# Substitutions in a minibinder against phosphohistidine phosphatase SixA

The target is phosphohistidine phosphatase SixA from Bdellovibrionales.

Target sequence: MELIIIRHAVAEEREDFAKKGLEDQLRPLTLKGRKRMQKVCVRLRDYVKDFDVIVSSPLTRARQTAEIVSQIYYEKKVLEIPELVPQSPPQAFVKWLRTQGRNYKRIAIVGHEPHLSILASYMLSGKAESFIDLKKSGVISLELESFSHAEAGTAELIFSIPPKFLAD

Starting minibinder sequence: MKKEIIVEVKEDGKISKVPATVTKLSENKYRLEVKTPNGQPVRMNPKKEFLEFIIKFAKDKFVDELKKGAEISVPKEELKKVL

The two are predicted to dock like this:
Amino acid sequence: MELIIIRHAVAEEREDFAKKGLEDQLRPLTLKGRKRMQKVCVRLRDYVKDFDVIVSSPLTRARQTAEIVSQIYYEKKVLEIPELVPQSPPQAFVKWLRTQGRNYKRIAIVGHEPHLSILASYMLSGKAESFIDLKKSGVISLELESFSHAEAGTAELIFSIPPKFLAD
Amino acid sequence: MKKEIIVEVKEDGKISKVPATVTKLSENKYRLEVKTPNGQPVRMNPKKEFLEFIIKFAKDKFVDELKKGAEISVPKEELKKVL
Repeated sequence: MELIIIRHAVAEEREDFAKKGLEDQLRPLTLKGRKRMQKVCVRLRDYVKDFDVIVSSPLTRARQTAEIVSQIYYEKKVLEIPELVPQSPPQAFVKWLRTQGRNYKRIAIVGHEPHLSILASYMLSGKAESFIDLKKSGVISLELESFSHAEAGTAELIFSIPPKFLAD
Repeated sequence: MKKEIIVEVKEDGKISKVPATVTKLSENKYRLEVKTPNGQPVRMNPKKEFLEFIIKFAKDKFVDELKKGAEISVPKEELKKVL
């Protein structure tokens, strides 16, 4: 079973967006960030051929990134879950895998730093302490024996690649 | 089966050529192990199909990025030695 972990693409600067008086959760991707994410997805598709589902944080920048992934992967279904918001504990997503994600074979997830690197490290080592970097539009691939029996410290790292490898 | 390959590690702005051990775990699984010049241990368990993808689409080398800004660059010719 494969878990493909994607950090949202480049969004508007937090300080610049705050001047608009809008909530940070609405902060959208930049045009440059969208174009780079498209290139990443096109190249990634040469290796990762399909997903059963794309799962996203509900925050605008993550959802917009997941929509780009969906478009490149033939309009694959996108779900939004609270277990991928920045404040969620990594245990919440592992529980989601065991219950709601249990019947999938390949899941893409889109979220935020430092949450995704903590989540990945937790799944790899059993400790909720980040030891891996994930750049915007970066991709981590984890392999699990099972989603229905997903457990901390049991995943295998298949790759961790920066966007420059896929987009350039 | 074990083989030693030479990889490039960029760590703290310095590029070094260091040995990495590649072990064939099964027909479809490999293990890459390297210790960076600063002593950071790195282990990955890439699948054969990922290594083949890298050889096919990488220009000259594969780059993997790890914690603390260490980058491991594996030349395509070194990857071919283990496949």

All structures and outcomes described here are computational predictions, and none comes from an experiment.

## Step 1: Pro46Asn

Can Pro46Asn, in a binder loop, be regarded as beneficial for engaging the target? No, it is predicted to be detrimental. Neither version has a reliably modelled position on SixA, so contacts cannot explain the decline. The starting design remains the parent sequence, the best so far and the basis for the next substitution.

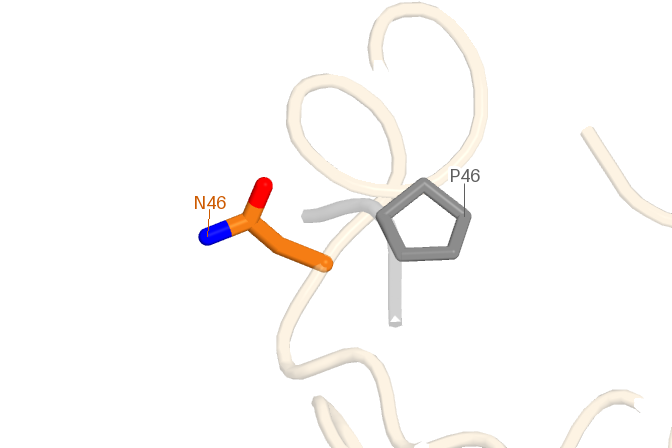
Pro46Asn, with the old side chain gray and the new one orange; target residues, blue in the close-ups, are too distant to appear here. In every panel, a dashed line is a polar contact in that particular model; only those that persist from model to model count as bonds in the text.

## Step 2: Asn45Lys

Would Asn45Lys, at the neighboring loop position, make the binder better? Probably not; predicted binding looks worse. A short, neutral amide becomes a long, positive side chain, but the binder's placement stays uncertain and the cause is unclear. Asn45 is kept.

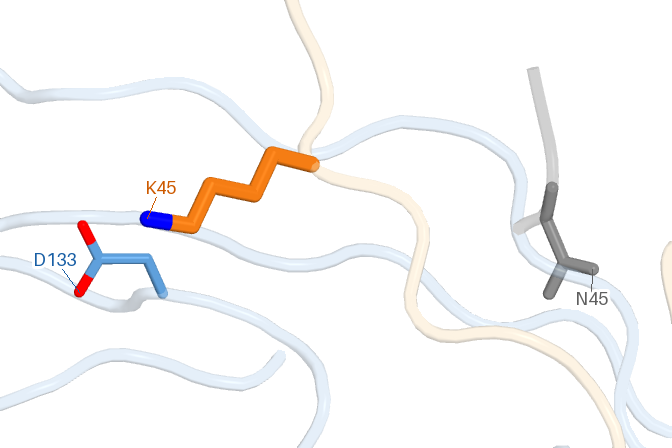
Asn45Lys, shown with target Asp133.

## Step 3: Glu71Trp

If you tried Glu71Trp in the binder's sixth strand, what outcome would you anticipate? The prediction is a decline. Trading a negative charge for a bulky aromatic ring yields no dependable model of the complex, leaving no contacts to interpret. Glu71 stays.

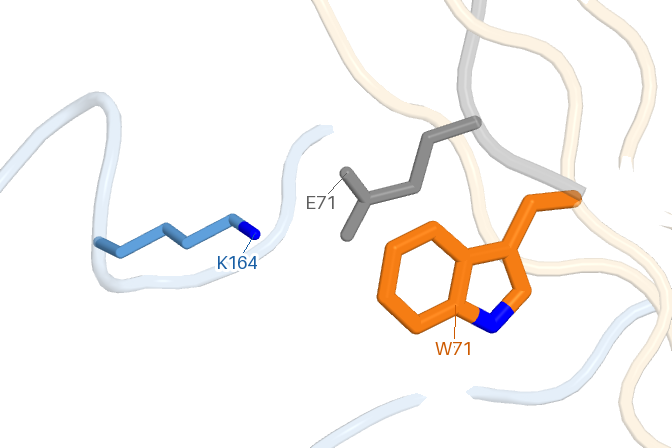
Glu71Trp, shown with target Lys164.

## Step 4: Phe53Met

How would Phe53Met, in the binder's first helix, change engagement with the target? It is expected to weaken engagement. Methionine is hydrophobic but flexible, and lacks the flat ring. With neither version convincingly docked, it is unclear which difference matters. The parent sequence keeps Phe53.

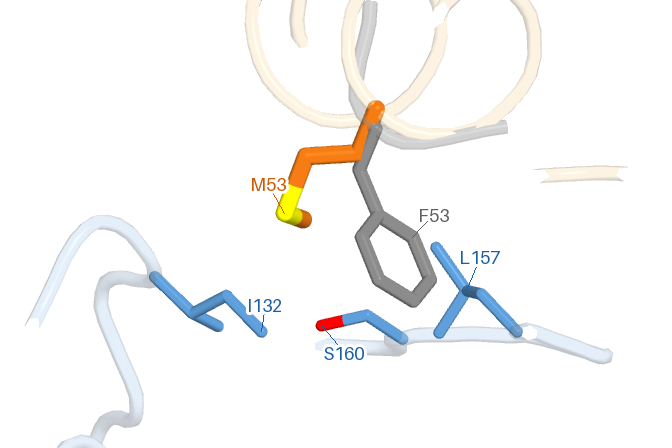
Phe53Met, shown with target Ile132, Leu157 and Ser160.

## Step 5: Phe50Arg

Does Phe50Arg, in the same helix, improve complementarity with the target? No, modelled binding worsens. A charge would be costly if this position were buried, but that is conjecture while the binder's placement is unresolved. Phe50 is retained.

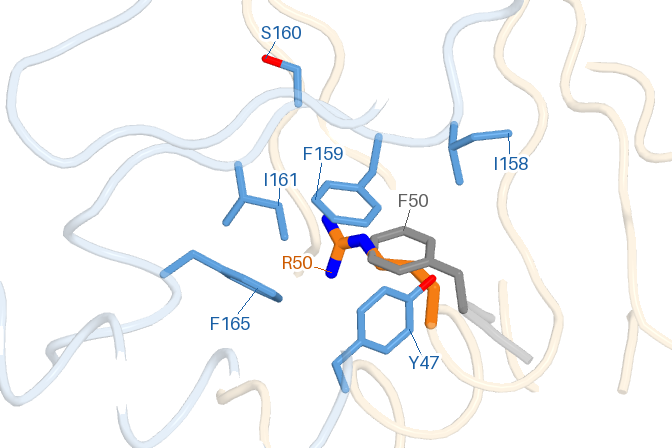
Phe50Arg, shown with target Tyr47, Ile158, Phe159, Ser160, Ile161 and Phe165.

## Step 6: Asp64Ser

Is the binder worse than the parent sequence after Asp64Ser, in its fifth strand? No, it is predicted to bind better. The complex now takes on a credible arrangement, in which binder Ser64 forms a hydrogen bond to the backbone of target Ser160, itself in a strand.

The old aspartate's contacts are unknown. Plausibly, a small, neutral hydroxyl fits beside the target's backbone more easily than a carboxylate, which is costly to strip of water and cannot normally donate a hydrogen bond. Asp64Ser is carried forward.

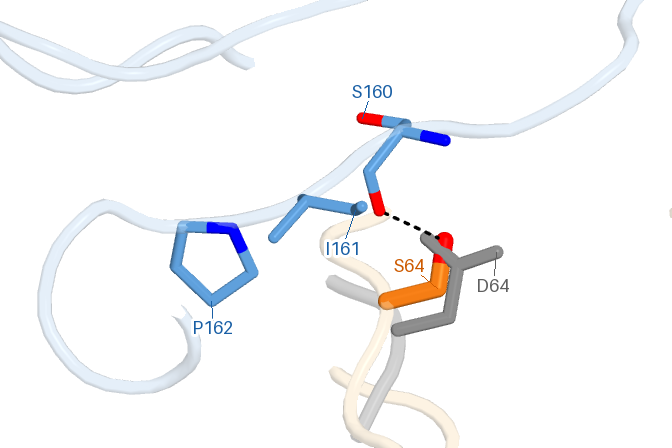
Asp64Ser, shown with target Ser160, Ile161 and Pro162.

## Step 7: Phe53Ile

Can Phe53Ile be considered beneficial in this new parent sequence? No, it is predicted to be strongly detrimental. The binder's Phe53 rests against Arg43, Asp46 and Tyr47 on a target helix, whereas the isoleucine variant has no trustworthy placement at all. A shorter, branched side chain probably cannot cover the surface that the ring does. The decline with methionine also suggests that hydrophobicity alone is insufficient. Phe53 stays.

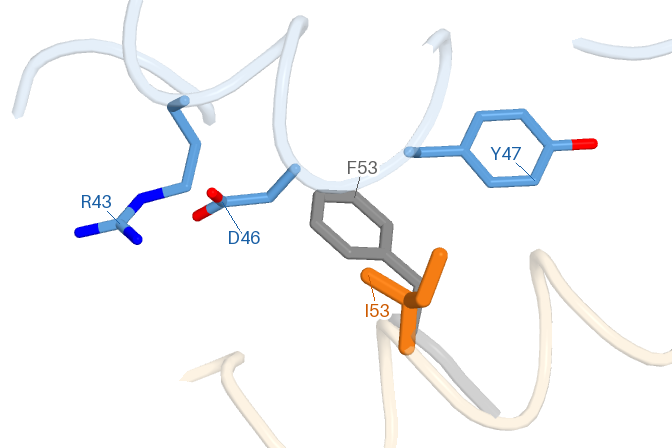
Phe53Ile, shown with target Arg43, Asp46 and Tyr47.

## Step 8: Glu65Leu

Would Glu65Leu, in the loop after the fifth strand, make the binder better? Probably, yes, and the predicted gain is large. Binder Glu65 lies against target Lys135 and Pro162 and forms a salt bridge with that lysine. Leucine gives up the salt bridge but still touches both residues and adds target Asp133. Its backbone also forms hydrogen bonds with target Ser160, including a main-chain pairing.

Other contacts shift too. Binder Lys68 now rests on target Asp133 but loses its backbone hydrogen bond to it, while binder Phe50 and Lys67 lose contact with target Ile161 and Phe131, respectively.

Leucine may suit the nonpolar surface of the proline ring and the lysine's hydrocarbon stem, letting the backbones settle together. That fit appears to outweigh the charge pair. Leu65 joins Ser64 in the parent sequence.

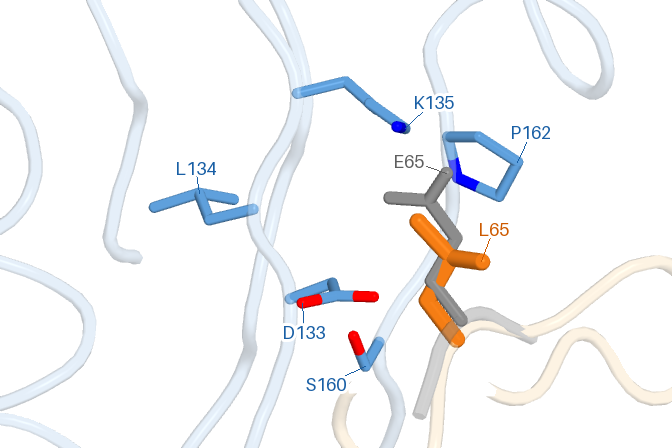
Glu65Leu, shown with target Asp133, Leu134, Lys135, Ser160 and Pro162.

## Step 9: Phe57Trp

If you tried Phe57Trp in the binder's first helix, what would you expect for binding? A decline is predicted. Phe57 contacts target Arg43 and Asp46, while tryptophan keeps only Arg43. The main-chain pairing between binder Leu65 and target Ser160 also disappears, suggesting that the larger ring nudges the binder out of alignment. The substitution is dropped.

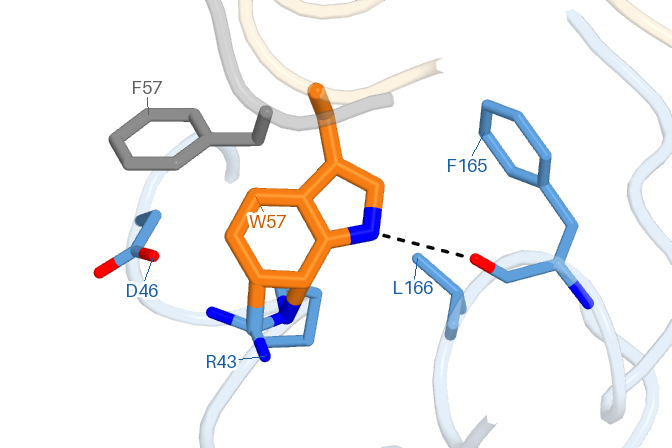
Phe57Trp, shown with target Arg43, Asp46, Phe165 and Leu166.

## Step 10: Phe53Ile

How would Phe53Ile change engagement when repeated in the current parent sequence? It greatly weakens predicted engagement. Once more, a ring lying on target Arg43, Asp46 and Tyr47 is removed, and the complex can no longer be modelled reliably. The gain at binder position 65 apparently cannot compensate, so Phe53 is kept.

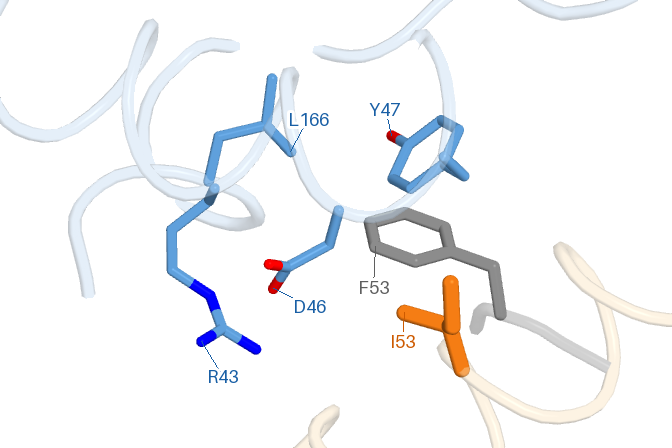
Phe53Ile, shown with target Arg43, Asp46, Tyr47 and Leu166.

## Step 11: Phe62Val

Does Phe62Val, in the binder's fifth strand, improve the fit at the interface? No, computed binding becomes far worse. Phe62 nestles against target Ile161 and Phe165, but valine makes no consistent target contact. Binder Ile54 and Ala58 also lose touch with target Phe165, and binder Ser64 loses its hydrogen bond to target Ser160.

Although valine generally suits strands, it seems too short to reach this hydrophobic patch, and the surrounding contacts may depend on that anchor. Phe62 remains.

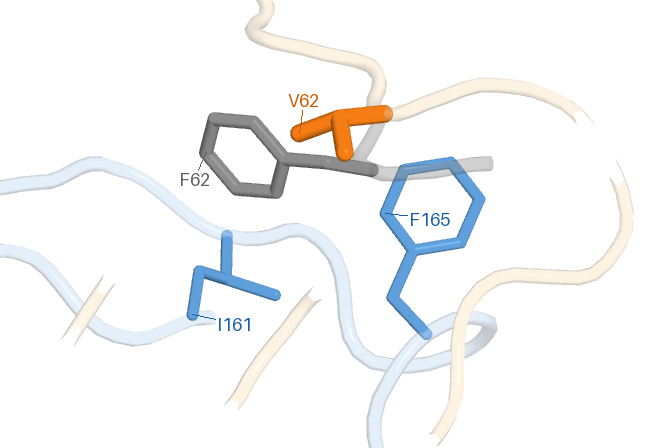
Phe62Val, shown with target Ile161 and Phe165.

## Step 12: Pro46Arg

Is the binder worse than the parent sequence after the loop substitution Pro46Arg? Yes, it is predicted to bind much worse. Proline only grazes target Ile158, yet with arginine the binder has no well-defined position. So faint a contact does not explain the loss. Since asparagine also fares worse here, proline's rigid ring may help shape the loop. Pro46 stays.

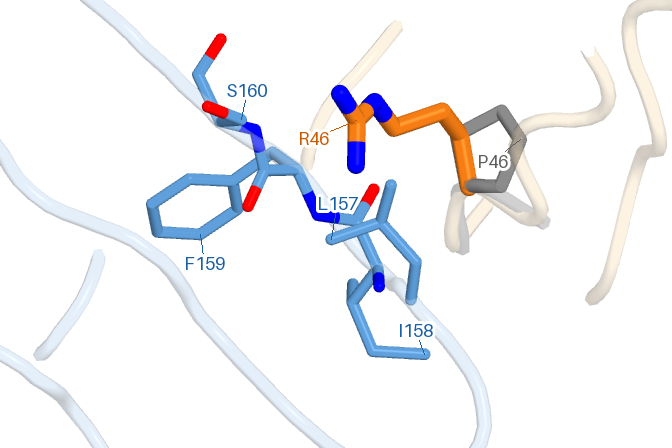
Pro46Arg, shown with target Leu157, Ile158, Phe159 and Ser160.

## Step 13: Phe53Tyr

Can Phe53Tyr, in the binder's first helix, be regarded as beneficial for engagement? Yes, it is predicted to be beneficial. Like phenylalanine, tyrosine lies against target Asp46 and Tyr47. Where the old ring simply rests on target Arg43, the new residue forms a hydrogen bond to its backbone.

The likely advantage is that tyrosine preserves the aromatic face that methionine and isoleucine lack, while adding a hydroxyl with a partner in reach. Tyr53 enters the parent sequence.

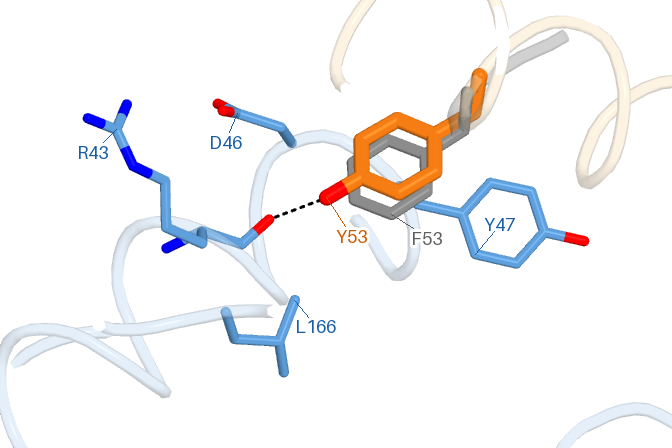
Phe53Tyr, shown with target Arg43, Asp46, Tyr47 and Leu166.

## Step 14: Leu65Glu

Would Leu65Glu, which restores the original loop residue, make the binder better? Probably not; the prediction looks far worse. Leucine touches target Asp133, Lys135 and Pro162, with backbone hydrogen bonds to target Ser160. With glutamate, the whole docking arrangement becomes uncertain. This agrees with step 8: the site seems to prefer a nonpolar side chain despite the nearby lysine. Leu65 is retained.

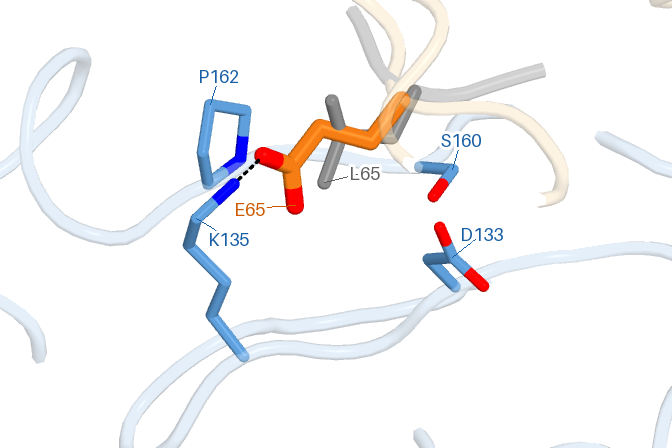
Leu65Glu, shown with target Asp133, Lys135, Ser160 and Pro162.

## Step 15: Val63Thr

If you tried Val63Thr in the binder's fifth strand, what outcome would you anticipate? A large decline in predicted binding. Valine sits against target Pro162 and Phe165, whereas threonine merely brushes those residues and target Ser160. The two side chains have similar shapes, so the likely cause is the exchange of a methyl for a hydroxyl against a nonpolar surface. Val63 stays.

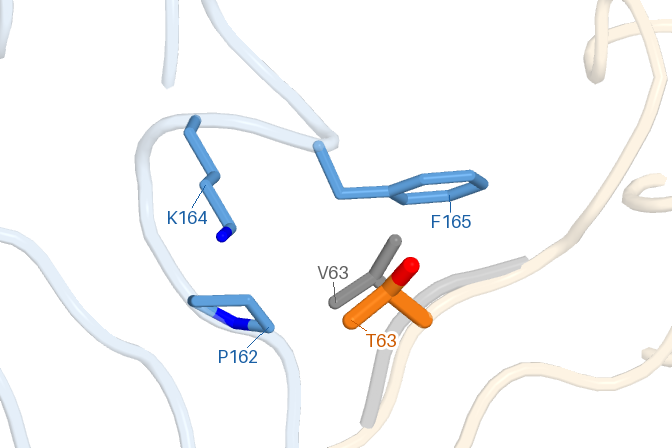
Val63Thr, shown with target Pro162, Lys164 and Phe165.

## The resulting design and what SixA favors

The best design carries Phe53Tyr, Asp64Ser and Glu65Leu. It is predicted to bind far better than the start, and its interface is modelled with confidence.

Final sequence: MKKEIIVEVKEDGKISKVPATVTKLSENKYRLEVKTPNGQPVRMNPKKEFLEYIIKFAKDKFVSLLKKGAEISVPKEELKKVL

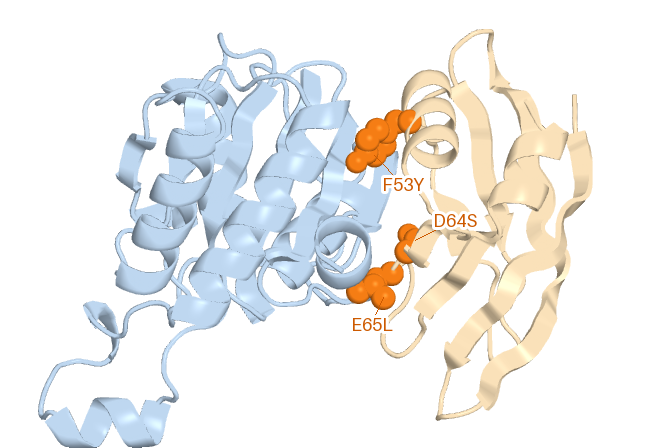
The whole final complex, with the target pale blue, the binder pale orange and the side chains that differ from the start as orange spheres.

The predictions favor a close fit between binder positions 62 to 65 and the target stretch from Ser160 to Phe165. That means a large hydrophobic ring at 62, a nonpolar valine at 63, a small, neutral hydrogen-bonding residue at 64 and leucine at 65, whose backbone pairs with the target's.

On the binder helix, they favor aromatic residues: tyrosine at 53 against the target helix, and phenylalanine at 57, which in the final model meets target Arg43, Phe165 and Leu166. Binder Phe50 covers target Tyr47 and Phe159.

Modelled salt bridges join binder Lys29 to target Glu156, binder Lys47 to target Glu2 and Glu143, and binder Glu71 to target Lys164, though no step isolates their value.

In the binder, the predictions argue against removing the rings at 50, 53 or 62, enlarging the ring at 57, adding polarity at 63, placing acidic residues at 64 or 65, and replacing the loop proline at 46.